Student: The target is a Clp protease N-terminal domain-containing protein from Nocardia, possibly just one domain of it: MNDIPRTPEVDQIIAAAEELGQRDGYVGVEHLFLAIVGDLDTVPAAELQRMGIDLDQITAQLRATMDSESFREVRNRARFLDGRTVEHFPDGRVVTEYPDGRIVEHHE

The starting binder is an antibody Fv, numbered sequentially along each chain rather than by an antibody scheme: VH: EVQLVQSGAEVKKPGASVKVSCKASGYDFRIFPIYWVRQAPGQGLEWIGEIKPLTKKTNFNEKFKSRATLTVDTSTSTAYLELSSLRSEDTAVYYCARVHGMGYWGQGTLVTVSS VL: DIQMTQSPSSLSASVGDRVTITCKASQNIDDRLAWFQQKPGKAPKGLIYSASFLFSGVPSRFSGSGSGTDFTLTISSLQPEDFATYYCQQYYSYPRTFGQGTKVEIK

Computed backbone of the complex, before any changes:
Amino acid sequence: MNDIPRTPEVDQIIAAAEELGQRDGYVGVEHLFLAIVGDLDTVPAAELQRMGIDLDQITAQLRATMDSESFREVRNRARFLDGRTVEHFPDGRVVTEYPDGRIVEHHE
Amino acid sequence: EVQLVQSGAEVKKPGASVKVSCKASGYDFRIFPIYWVRQAPGQGLEWIGEIKPLTKKTNFNEKFKSRATLTVDTSTSTAYLELSSLRSEDTAVYYCARVHGMGYWGQGTLVTVSS
Amino acid sequence: DIQMTQSPSSLSASVGDRVTITCKASQNIDDRLAWFQQKPGKAPKGLIYSASFLFSGVPSRFSGSGSGTDFTLTISSLQPEDFATYYCQQYYSYPRTFGQGTKVEIK
Repeated sequence: MNDIPRTPEVDQIIAAAEELGQRDGYVGVEHLFLAIVGDLDTVPAAELQRMGIDLDQITAQLRATMDSESFREVRNRARFLDGRTVEHFPDGRVVTEYPDGRIVEHHE
Repeated sequence: EVQLVQSGAEVKKPGASVKVSCKASGYDFRIFPIYWVRQAPGQGLEWIGEIKPLTKKTNFNEKFKSRATLTVDTSTSTAYLELSSLRSEDTAVYYCARVHGMGYWGQGTLVTVSS
Repeated sequence: DIQMTQSPSSLSASVGDRVTITCKASQNIDDRLAWFQQKPGKAPKGLIYSASFLFSGVPSRFSGSGSGTDFTLTISSLQPEDFATYYCQQYYSYPRTFGQGTKVEIK
């Protein structure tokens, strides 16, 4: 077991990322990045700003990618270890596709 | 475009409270802190405090900590400053600001405290 | 608390002059310093962050320098719209603090 010290900000950034991810239905590295960038007291945020990086532009672009149809399709589908995929639709339809090509649909 | 639009001027009596709103648009409100700053007539800028909208974490100038409350409503992208137990020396223009990145400021809200 | 002291408190200058304003922190703030411009009746406007980087849309006649405790704002060729009050602000530690301001007036 490695007992490497952590700064207090690590837990704060993780908690912020988790709260951002609750509204999106998952937590990914994109949420960690948004949490880090929103706090200029963090070293990464300050260094980006010193390089002349526009933090408003980066966060807006990342939010747009996360909200895109292609990205949401990846995040809205559940993939199981047995190879099946399950997709939930807004109208309550649930579609399961099996590796053998069989498709099952039902309503919740 | 990033904008911060504040509520209108207020006239209050000593001992009352005031609540100033700051509505943000043009960016994801949850990402960046909101600062509150005031300026008494003919005086310089005085930092009141900040709130991080996502975590609701606040930091205050100790001068205001017992009387100031900072809140946010993320569903309306609005930050609020409430200052209680008003005195005549609290007469000032109150600004909200998002100072990181692009240095955006609200238009200011004049609060006048007089008997 | 970190005190920010500006010099001078006011100055008179003509259009075309080079103007230099200084800001001294009571302790090290690295480069965590911003400069703001304020005209009467208006909200402050950001000029410089991280001691030397211009906010978007700020004219190149404005420049900032310094680190640690001593900082300067320079206007290389003063324009009519630059007559205003200028503030420095540290964001190294809480509470955030402003300098007392420097008023730049027409001579």

What is the site like?

Tutor: It is mostly helical. The target offers nonpolar residues such as A16, L20, L34 and A46, basic R23, R50 and R63, acidic E19 and D56, and polar Q49, along with loops at D39 to D41 and G52 to D54. All structures and binding effects here are computed, not measured. The starting antibody has no reliable placement on the target.

Student: What does heavy-chain I31W/L54K/R98H do to it?

Tutor: It ranks lower than the start. The substitutions enlarge a side chain in CDR-H1, add a positive charge to CDR-H2 and largely remove one from CDR-H3. Neither design has a dependable pose, so contacts cannot explain the drop.

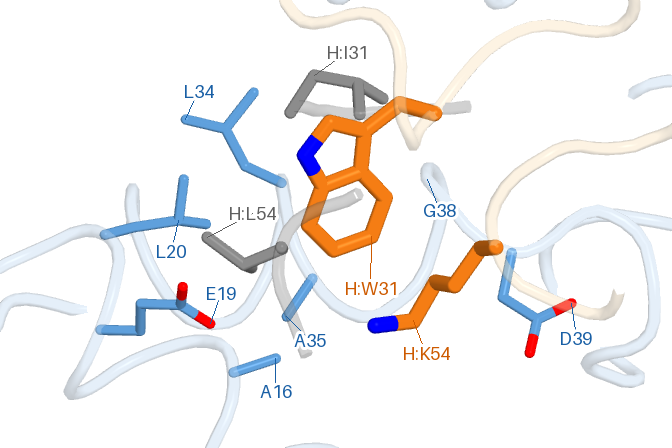
Heavy-chain I31W/L54K near target A16, L20 and L34, with old side chains gray, new ones orange and target residues blue. Each close-up shows one of several predicted models, with close polar atoms joined by dashes; only those that persist from model to model count as bonds in the text.

Student: And heavy-chain R30E/I31V with light-chain Y94R/R96N?

Tutor: That is also computed to be unfavorable. It reverses a charge in CDR-H1 and shifts an arginine within CDR-L3, but the placement is still too uncertain to interpret. The starting design remains the current lead.

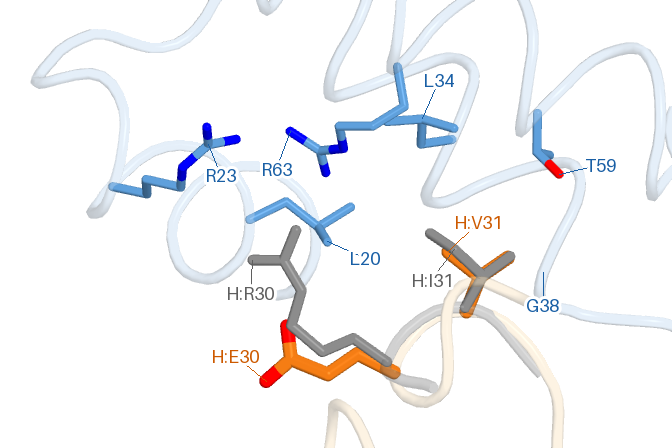
Heavy-chain R30E/I31V with target L20, R23, T59 and R63.

Student: What about heavy-chain V99S with light-chain Y94R?

Tutor: This ranks higher and becomes the current lead. A defined pose emerges, in which light-chain R94 in CDR-L3 forms a salt bridge with target D41, while heavy-chain S99 in CDR-H3 makes no consistent contact. Pairing a positive side chain with that acidic loop plausibly helps, though the serine could matter through loop shape. Y94R was also in the previous, unfavorable step, so it guarantees nothing.

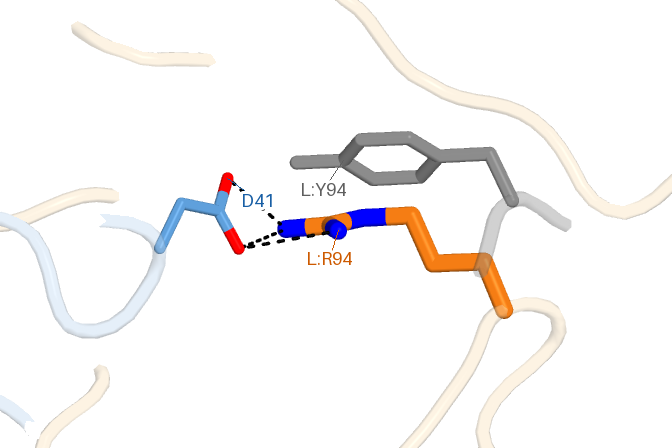
Light-chain Y94R beside target D41.

Student: From there, how does light-chain D31T fare?

Tutor: It is predicted to bind more tightly, and it is carried forward. The aspartate in CDR-L1 lay against target R50 and formed a salt bridge with it, whereas threonine only grazes that arginine. Losing a salt bridge does not explain a gain. Perhaps, with light-chain D30 next door, a second carboxylate costs more to strip of water than it returns.

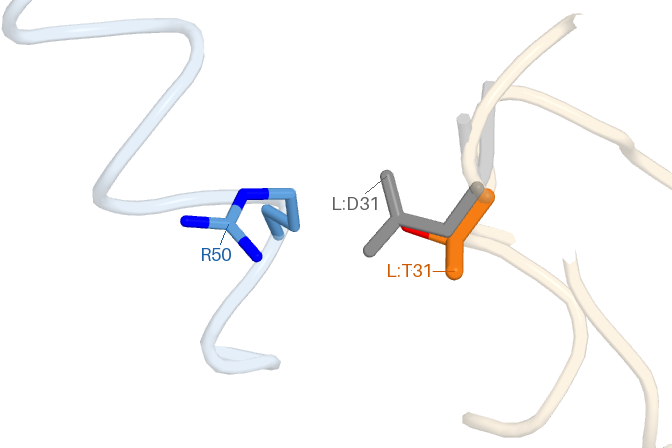
Light-chain D31T beside target R50.

Student: What happens with heavy-chain L54A/H100N and light-chain R32F?

Tutor: The modelled interaction gets stronger, giving a new current lead. Heavy-chain H100 rested against target G38, L40 and L55; the asparagine instead hydrogen-bonds to target Q49. Light-chain R32 only brushed target L40 and A46, while phenylalanine settles onto A46, a sensible nonpolar match. Heavy-chain A54 keeps the leucine's contacts with target A16 and E19 but falls short of L20.

Nearby, heavy-chain I31 gains packing with target T59, heavy-chain T55 with target A16, and light-chain S50 with target Q49. Heavy-chain R30 loses some contacts but also leaves the vicinity of target R63, which may ease repulsion. This step cannot divide the credit.

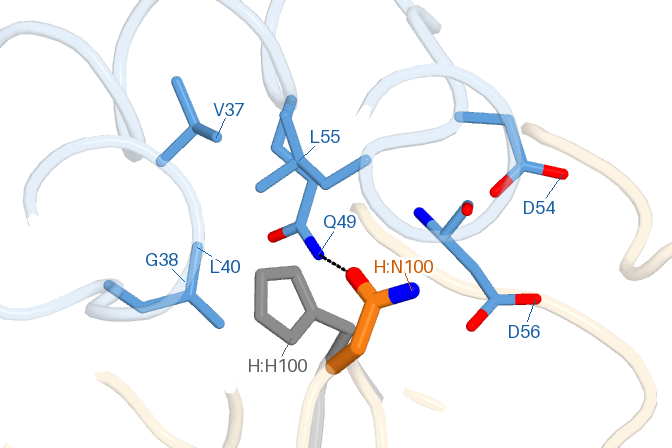
Heavy-chain H100N among target G38, L40, Q49, L55 and D56.

Student: Does light-chain S52K change anything?

Tutor: The ranking is essentially unchanged, so it is not kept. Neither serine nor lysine at this CDR-L2 position steadily reaches the target. Light-chain Y49 loses its packing against target G52, at no evident cost.

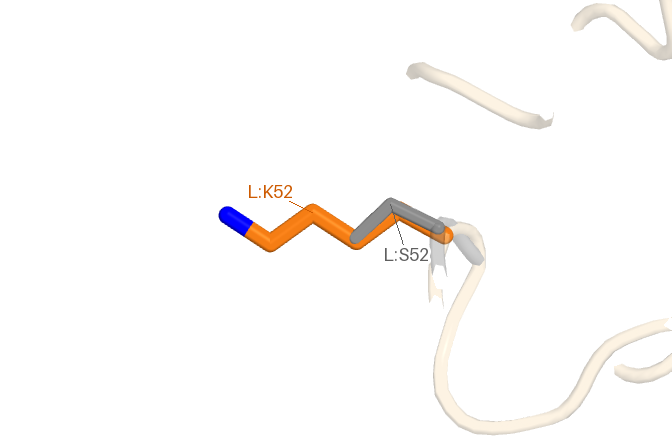
Light-chain S52K, with no target residue near enough to draw.

Student: How about heavy-chain R30W with light-chain F32V/F53V/R94K?

Tutor: That design is predicted to bind more weakly. Light-chain V32 no longer reaches target A46, and light-chain V53 keeps target G52 but loses M51. Heavy-chain W30 lies across target E19, L20 and R23 without arginine's hydrogen bond to the E19 backbone. At target D41, light-chain K94 preserves the salt bridge, light-chain R96 gains one and heavy-chain K52 loses one. The shortened side chains are reasonable suspects, but no substitution is isolated.

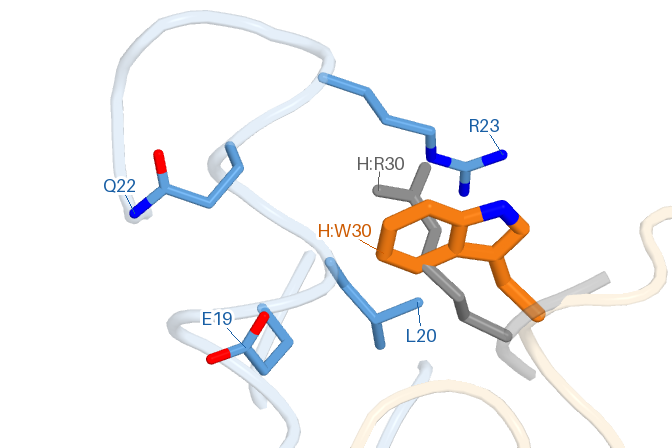
Heavy-chain R30W with target E19, L20, Q22 and R23.

Student: And heavy-chain I31V/A54L?

Tutor: It ranks lower than the current lead. Heavy-chain I31 sat against target T59, whereas the shorter valine only skims T59 and its surroundings. Restoring heavy-chain L54 recovers contact with target L20, but neighboring heavy-chain T55 comes off target A16. Either loosened contact could outweigh what the leucine adds.

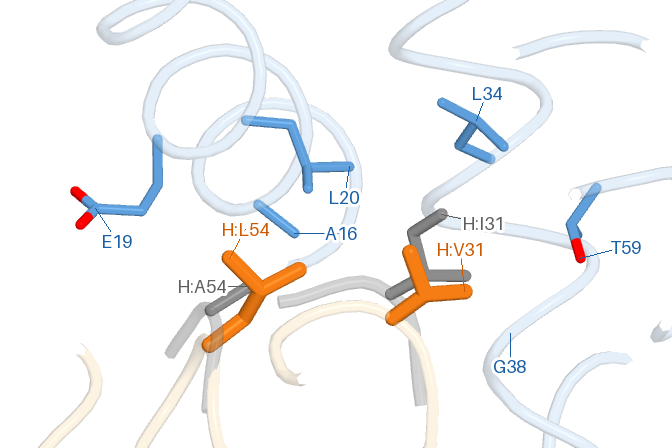
Heavy-chain I31V/A54L with target A16, E19, L20 and T59.

Student: What comes of heavy-chain I31Y/P33I/Y104K with light-chain R94P?

Tutor: The modelled interaction gets much weaker, and the pose is no longer trustworthy. Before, heavy-chain I31 packed against target T59, heavy-chain P33 and Y104 lightly touched target G38 and D56, and light-chain R94 paired with target D41. Proline cannot supply that charge, and bulkier CDR-H1 residues might crowd the site, but both explanations are inferences.

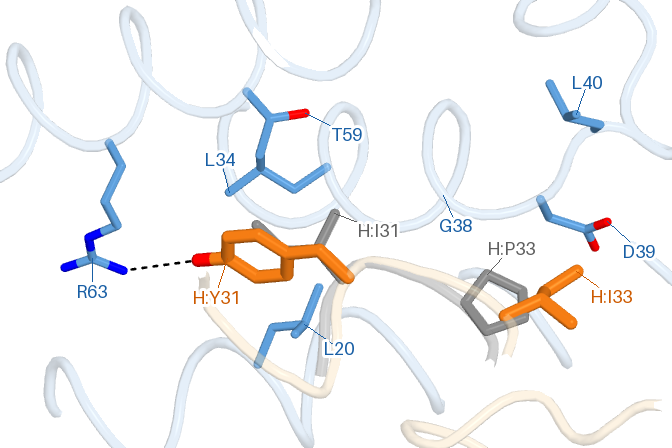
Heavy-chain I31Y/P33I near target L34, G38, L40 and T59.

Student: Take heavy-chain R30E/Y104N with light-chain D30P/Y91V. Where does that land?

Tutor: It ranks far lower. Light-chain P30 gives up the salt bridge to target R50. Light-chain Y91 packed against target L40 and Q49 and hydrogen-bonded to Q49, while valine merely grazes target D41. Heavy-chain N104 loses the faint contact with target D56. Heavy-chain E30 does pair with target R63, but heavy-chain D28 loses its bridge to target R23. The new charge pair apparently cannot offset losses spread over both chains.

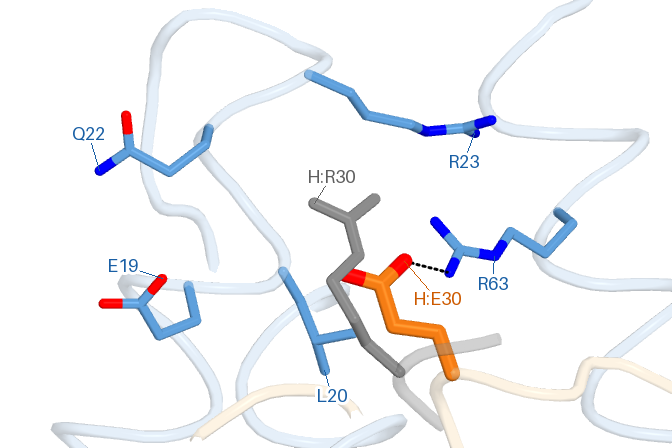
Heavy-chain R30E with target E19, L20, R23 and R63.

Student: What about heavy-chain R30N/I31F/Y104S with light-chain D30R?

Tutor: This is computed to be strongly unfavorable, and no credible pose remains. Light-chain D30 paired with target R50, so an arginine there would be expected to turn attraction into repulsion. The heavy-chain residues that met target E19, L20, T59 and D56 change too, leaving the cause unresolved.

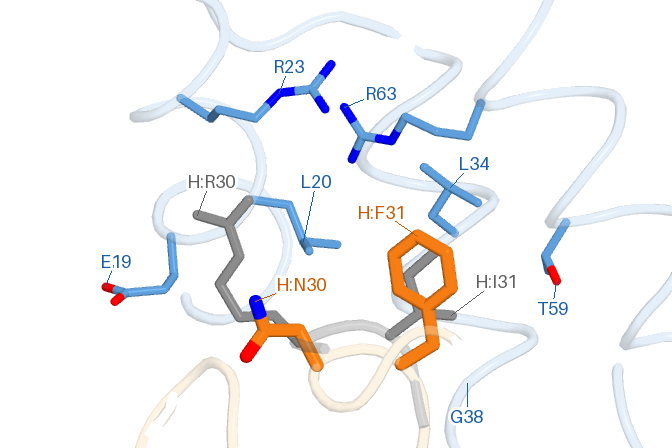
Heavy-chain R30N/I31F near target E19, L20, L34 and T59.

Student: And heavy-chain R30W paired with light-chain S50N?

Tutor: Predicted binding is weaker. Light-chain S50 simply rested on target Q49; asparagine adds a hydrogen bond to that residue's backbone and packing against target R50. Heavy-chain W30 again trades the bond to the target E19 backbone for contact with R23. The contacts look richer, so they do not readily explain the result. Tryptophan's bulk may fit poorly, but the asparagine could be responsible.

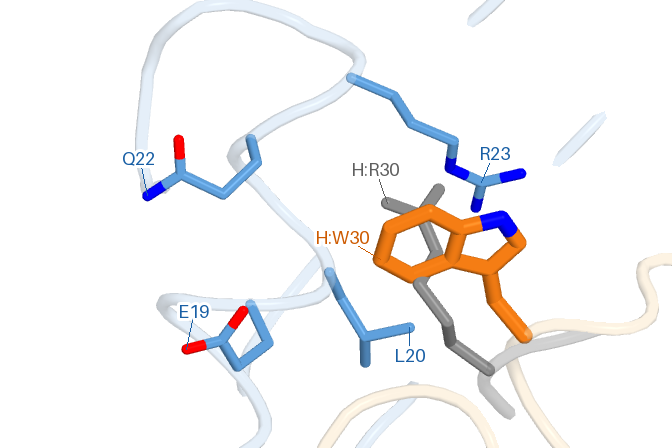
Heavy-chain R30W beside target E19, L20 and R23.

Student: What does light-chain F53T do alone?

Tutor: It ranks lower. The phenylalanine in CDR-L2 covered target M51 and G52, and threonine reaches only G52. Light-chain Y49 also loses its packing and backbone hydrogen bond with target G52, and light-chain S50 leaves target Q49, although light-chain T31 gains a hydrogen bond to target R50. Removing the ring without giving this position a replacement interaction seems to loosen the patch.

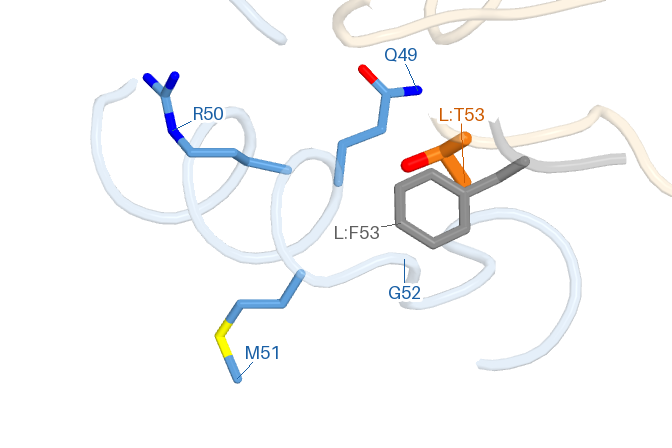
Light-chain F53T with target Q49, R50, M51 and G52.

Student: How does heavy-chain D28L with light-chain D30N/F53Y compare?

Tutor: It is predicted to bind far more weakly, and its placement becomes uncertain. Heavy-chain D28 formed salt bridges with target R23 and R63, and light-chain D30 with target R50. Neutralizing both acids is a plausible cause, though tyrosine's added hydroxyl near target M51 and G52 cannot be excluded.

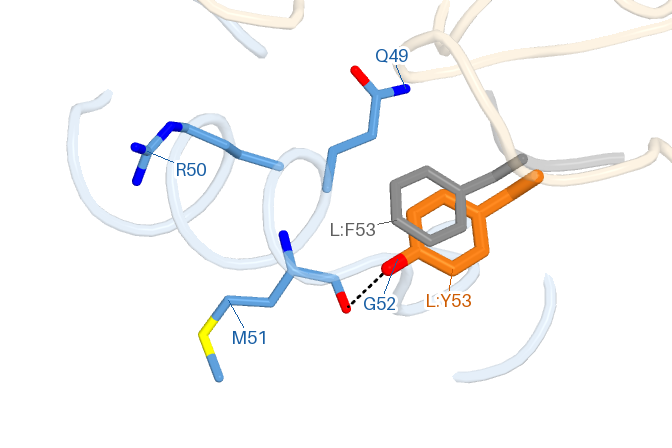
Light-chain F53Y near target Q49, R50, M51 and G52.

Student: And heavy-chain T55D?

Tutor: The modelled interaction gets weaker. Threonine in CDR-H2 packed against target A16, while aspartate only brushes target Q12. A carboxylate is a poor partner for alanine's methyl group, which probably accounts for the loss, even though heavy-chain E50 no longer sits near the like charge of target D41.

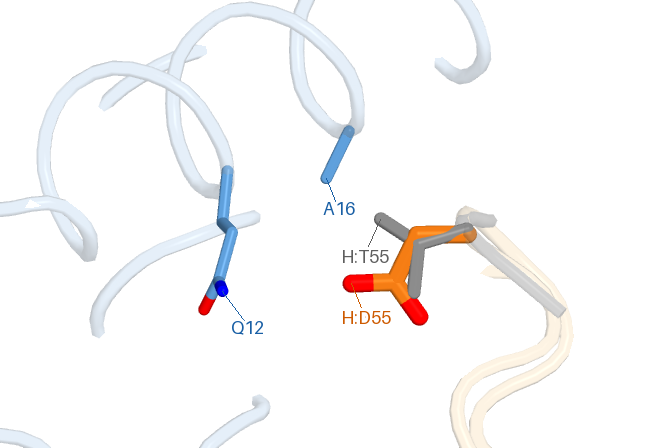
Heavy-chain T55D with target Q12 and A16.

Student: What happens with heavy-chain R30L/P33A and light-chain S52K/F53N?

Tutor: The combination is computed to be favorable and becomes the current lead. Heavy-chain L30 lacks arginine's hydrogen bond but lies against target E19, L20 and R23, whose hydrocarbon portions can suit leucine. Heavy-chain A33 drops proline's faint contact with target G38. Light-chain N53 gives up target M51, keeps G52 and hydrogen-bonds to the Q49 backbone, a replacement that threonine and valine did not provide.

Light-chain K52 now bonds to the target R50 backbone. It was neutral alone, so any benefit probably depends on its companions. Light-chain T31 also gains a hydrogen bond to target R50, and light-chain R96 a salt bridge to target D41, while the losses include light-chain Y91's bond to target Q49.

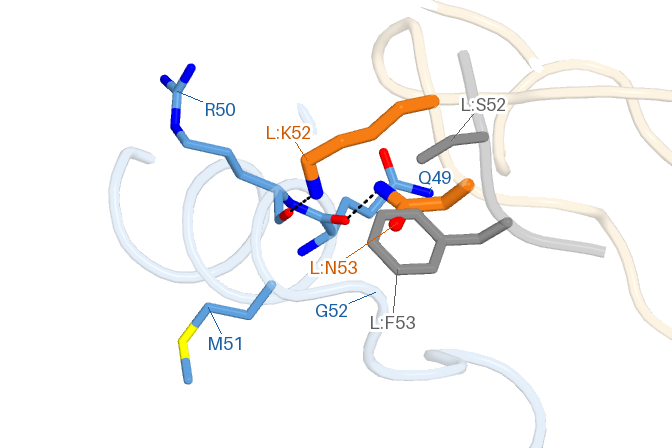
Light-chain S52K/F53N with target Q49, R50, M51 and G52.

Student: What about heavy-chain T58K with light-chain N53F?

Tutor: It ranks about level with the current lead and is not adopted. Heavy-chain position 58 has no stable target contact either way. Light-chain F53 spreads over target R50, M51 and G52, while the bonds from light-chain N53 and K52 to the target backbone disappear. Ring packing and hydrogen bonding may be comparable solutions here, assuming T58K has little effect.

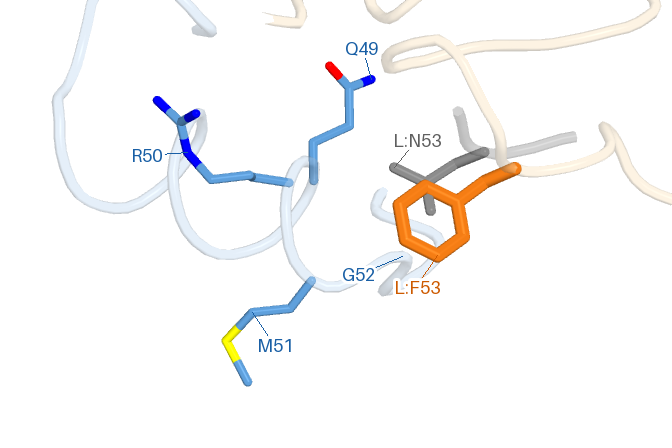
Light-chain N53F with target Q49, R50, M51 and G52.

Student: Which design comes out best overall?

Tutor: The one carrying heavy-chain R30L/P33A/L54A/V99S/H100N and light-chain D31T/R32F/S52K/F53N/Y94R. It ranks far higher than the start, and its interface is predicted with moderate confidence. Its sequence is: VH: EVQLVQSGAEVKKPGASVKVSCKASGYDFLIFAIYWVRQAPGQGLEWIGEIKPATKKTNFNEKFKSRATLTVDTSTSTAYLELSSLRSEDTAVYYCARSNGMGYWGQGTLVTVSS VL: DIQMTQSPSSLSASVGDRVTITCKASQNIDTFLAWFQQKPGKAPKGLIYSAKNLFSGVPSRFSGSGSGTDFTLTISSLQPEDFATYYCQQYYSRPRTFGQGTKVEIK

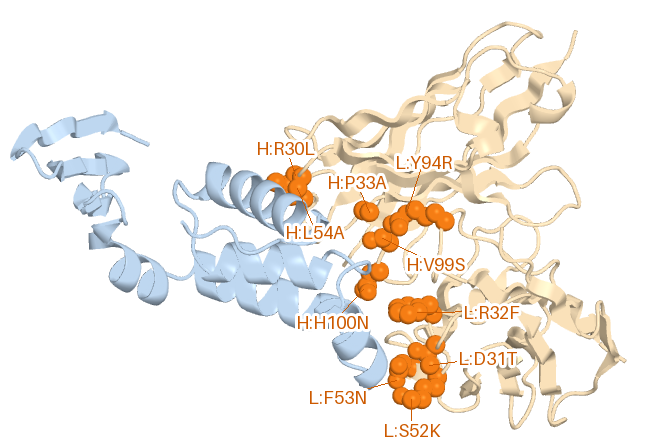
The whole final complex, with the target pale blue, the binder pale orange and side chains that differ from the start as orange spheres.

Student: So what does this target want from a binder?

Tutor: The predictions favor matched charges. Light-chain R94 and R96 and heavy-chain K52 meet target D41, and heavy-chain R98 meets target D56. Acids at heavy-chain 28 and light-chain 30 face target R23 and R50, although neutral threonine is preferred at light-chain 31.

They also favor modestly sized side chains against the target helices, namely heavy-chain L30, I31, A54 and T55. Aromatic rings fill out the packing, with heavy-chain F32 on target G38 and L55 and light-chain F32 on target A46. Heavy-chain N100 supplies hydrogen bonds to target Q49 and D56, and light-chain Y49, K52 and N53 to the target backbone between Q49 and G52, with phenylalanine an apparent alternative at light-chain 53.

The clearest things to avoid are aspartate at heavy-chain 55 and threonine at light-chain 53, each computed to be unfavorable alone. The combined steps argue, less directly, against tryptophan at heavy-chain 30, replacing heavy-chain I31, shrinking light-chain F32 or Y91, and removing the charges that face target R23, D41 and R50.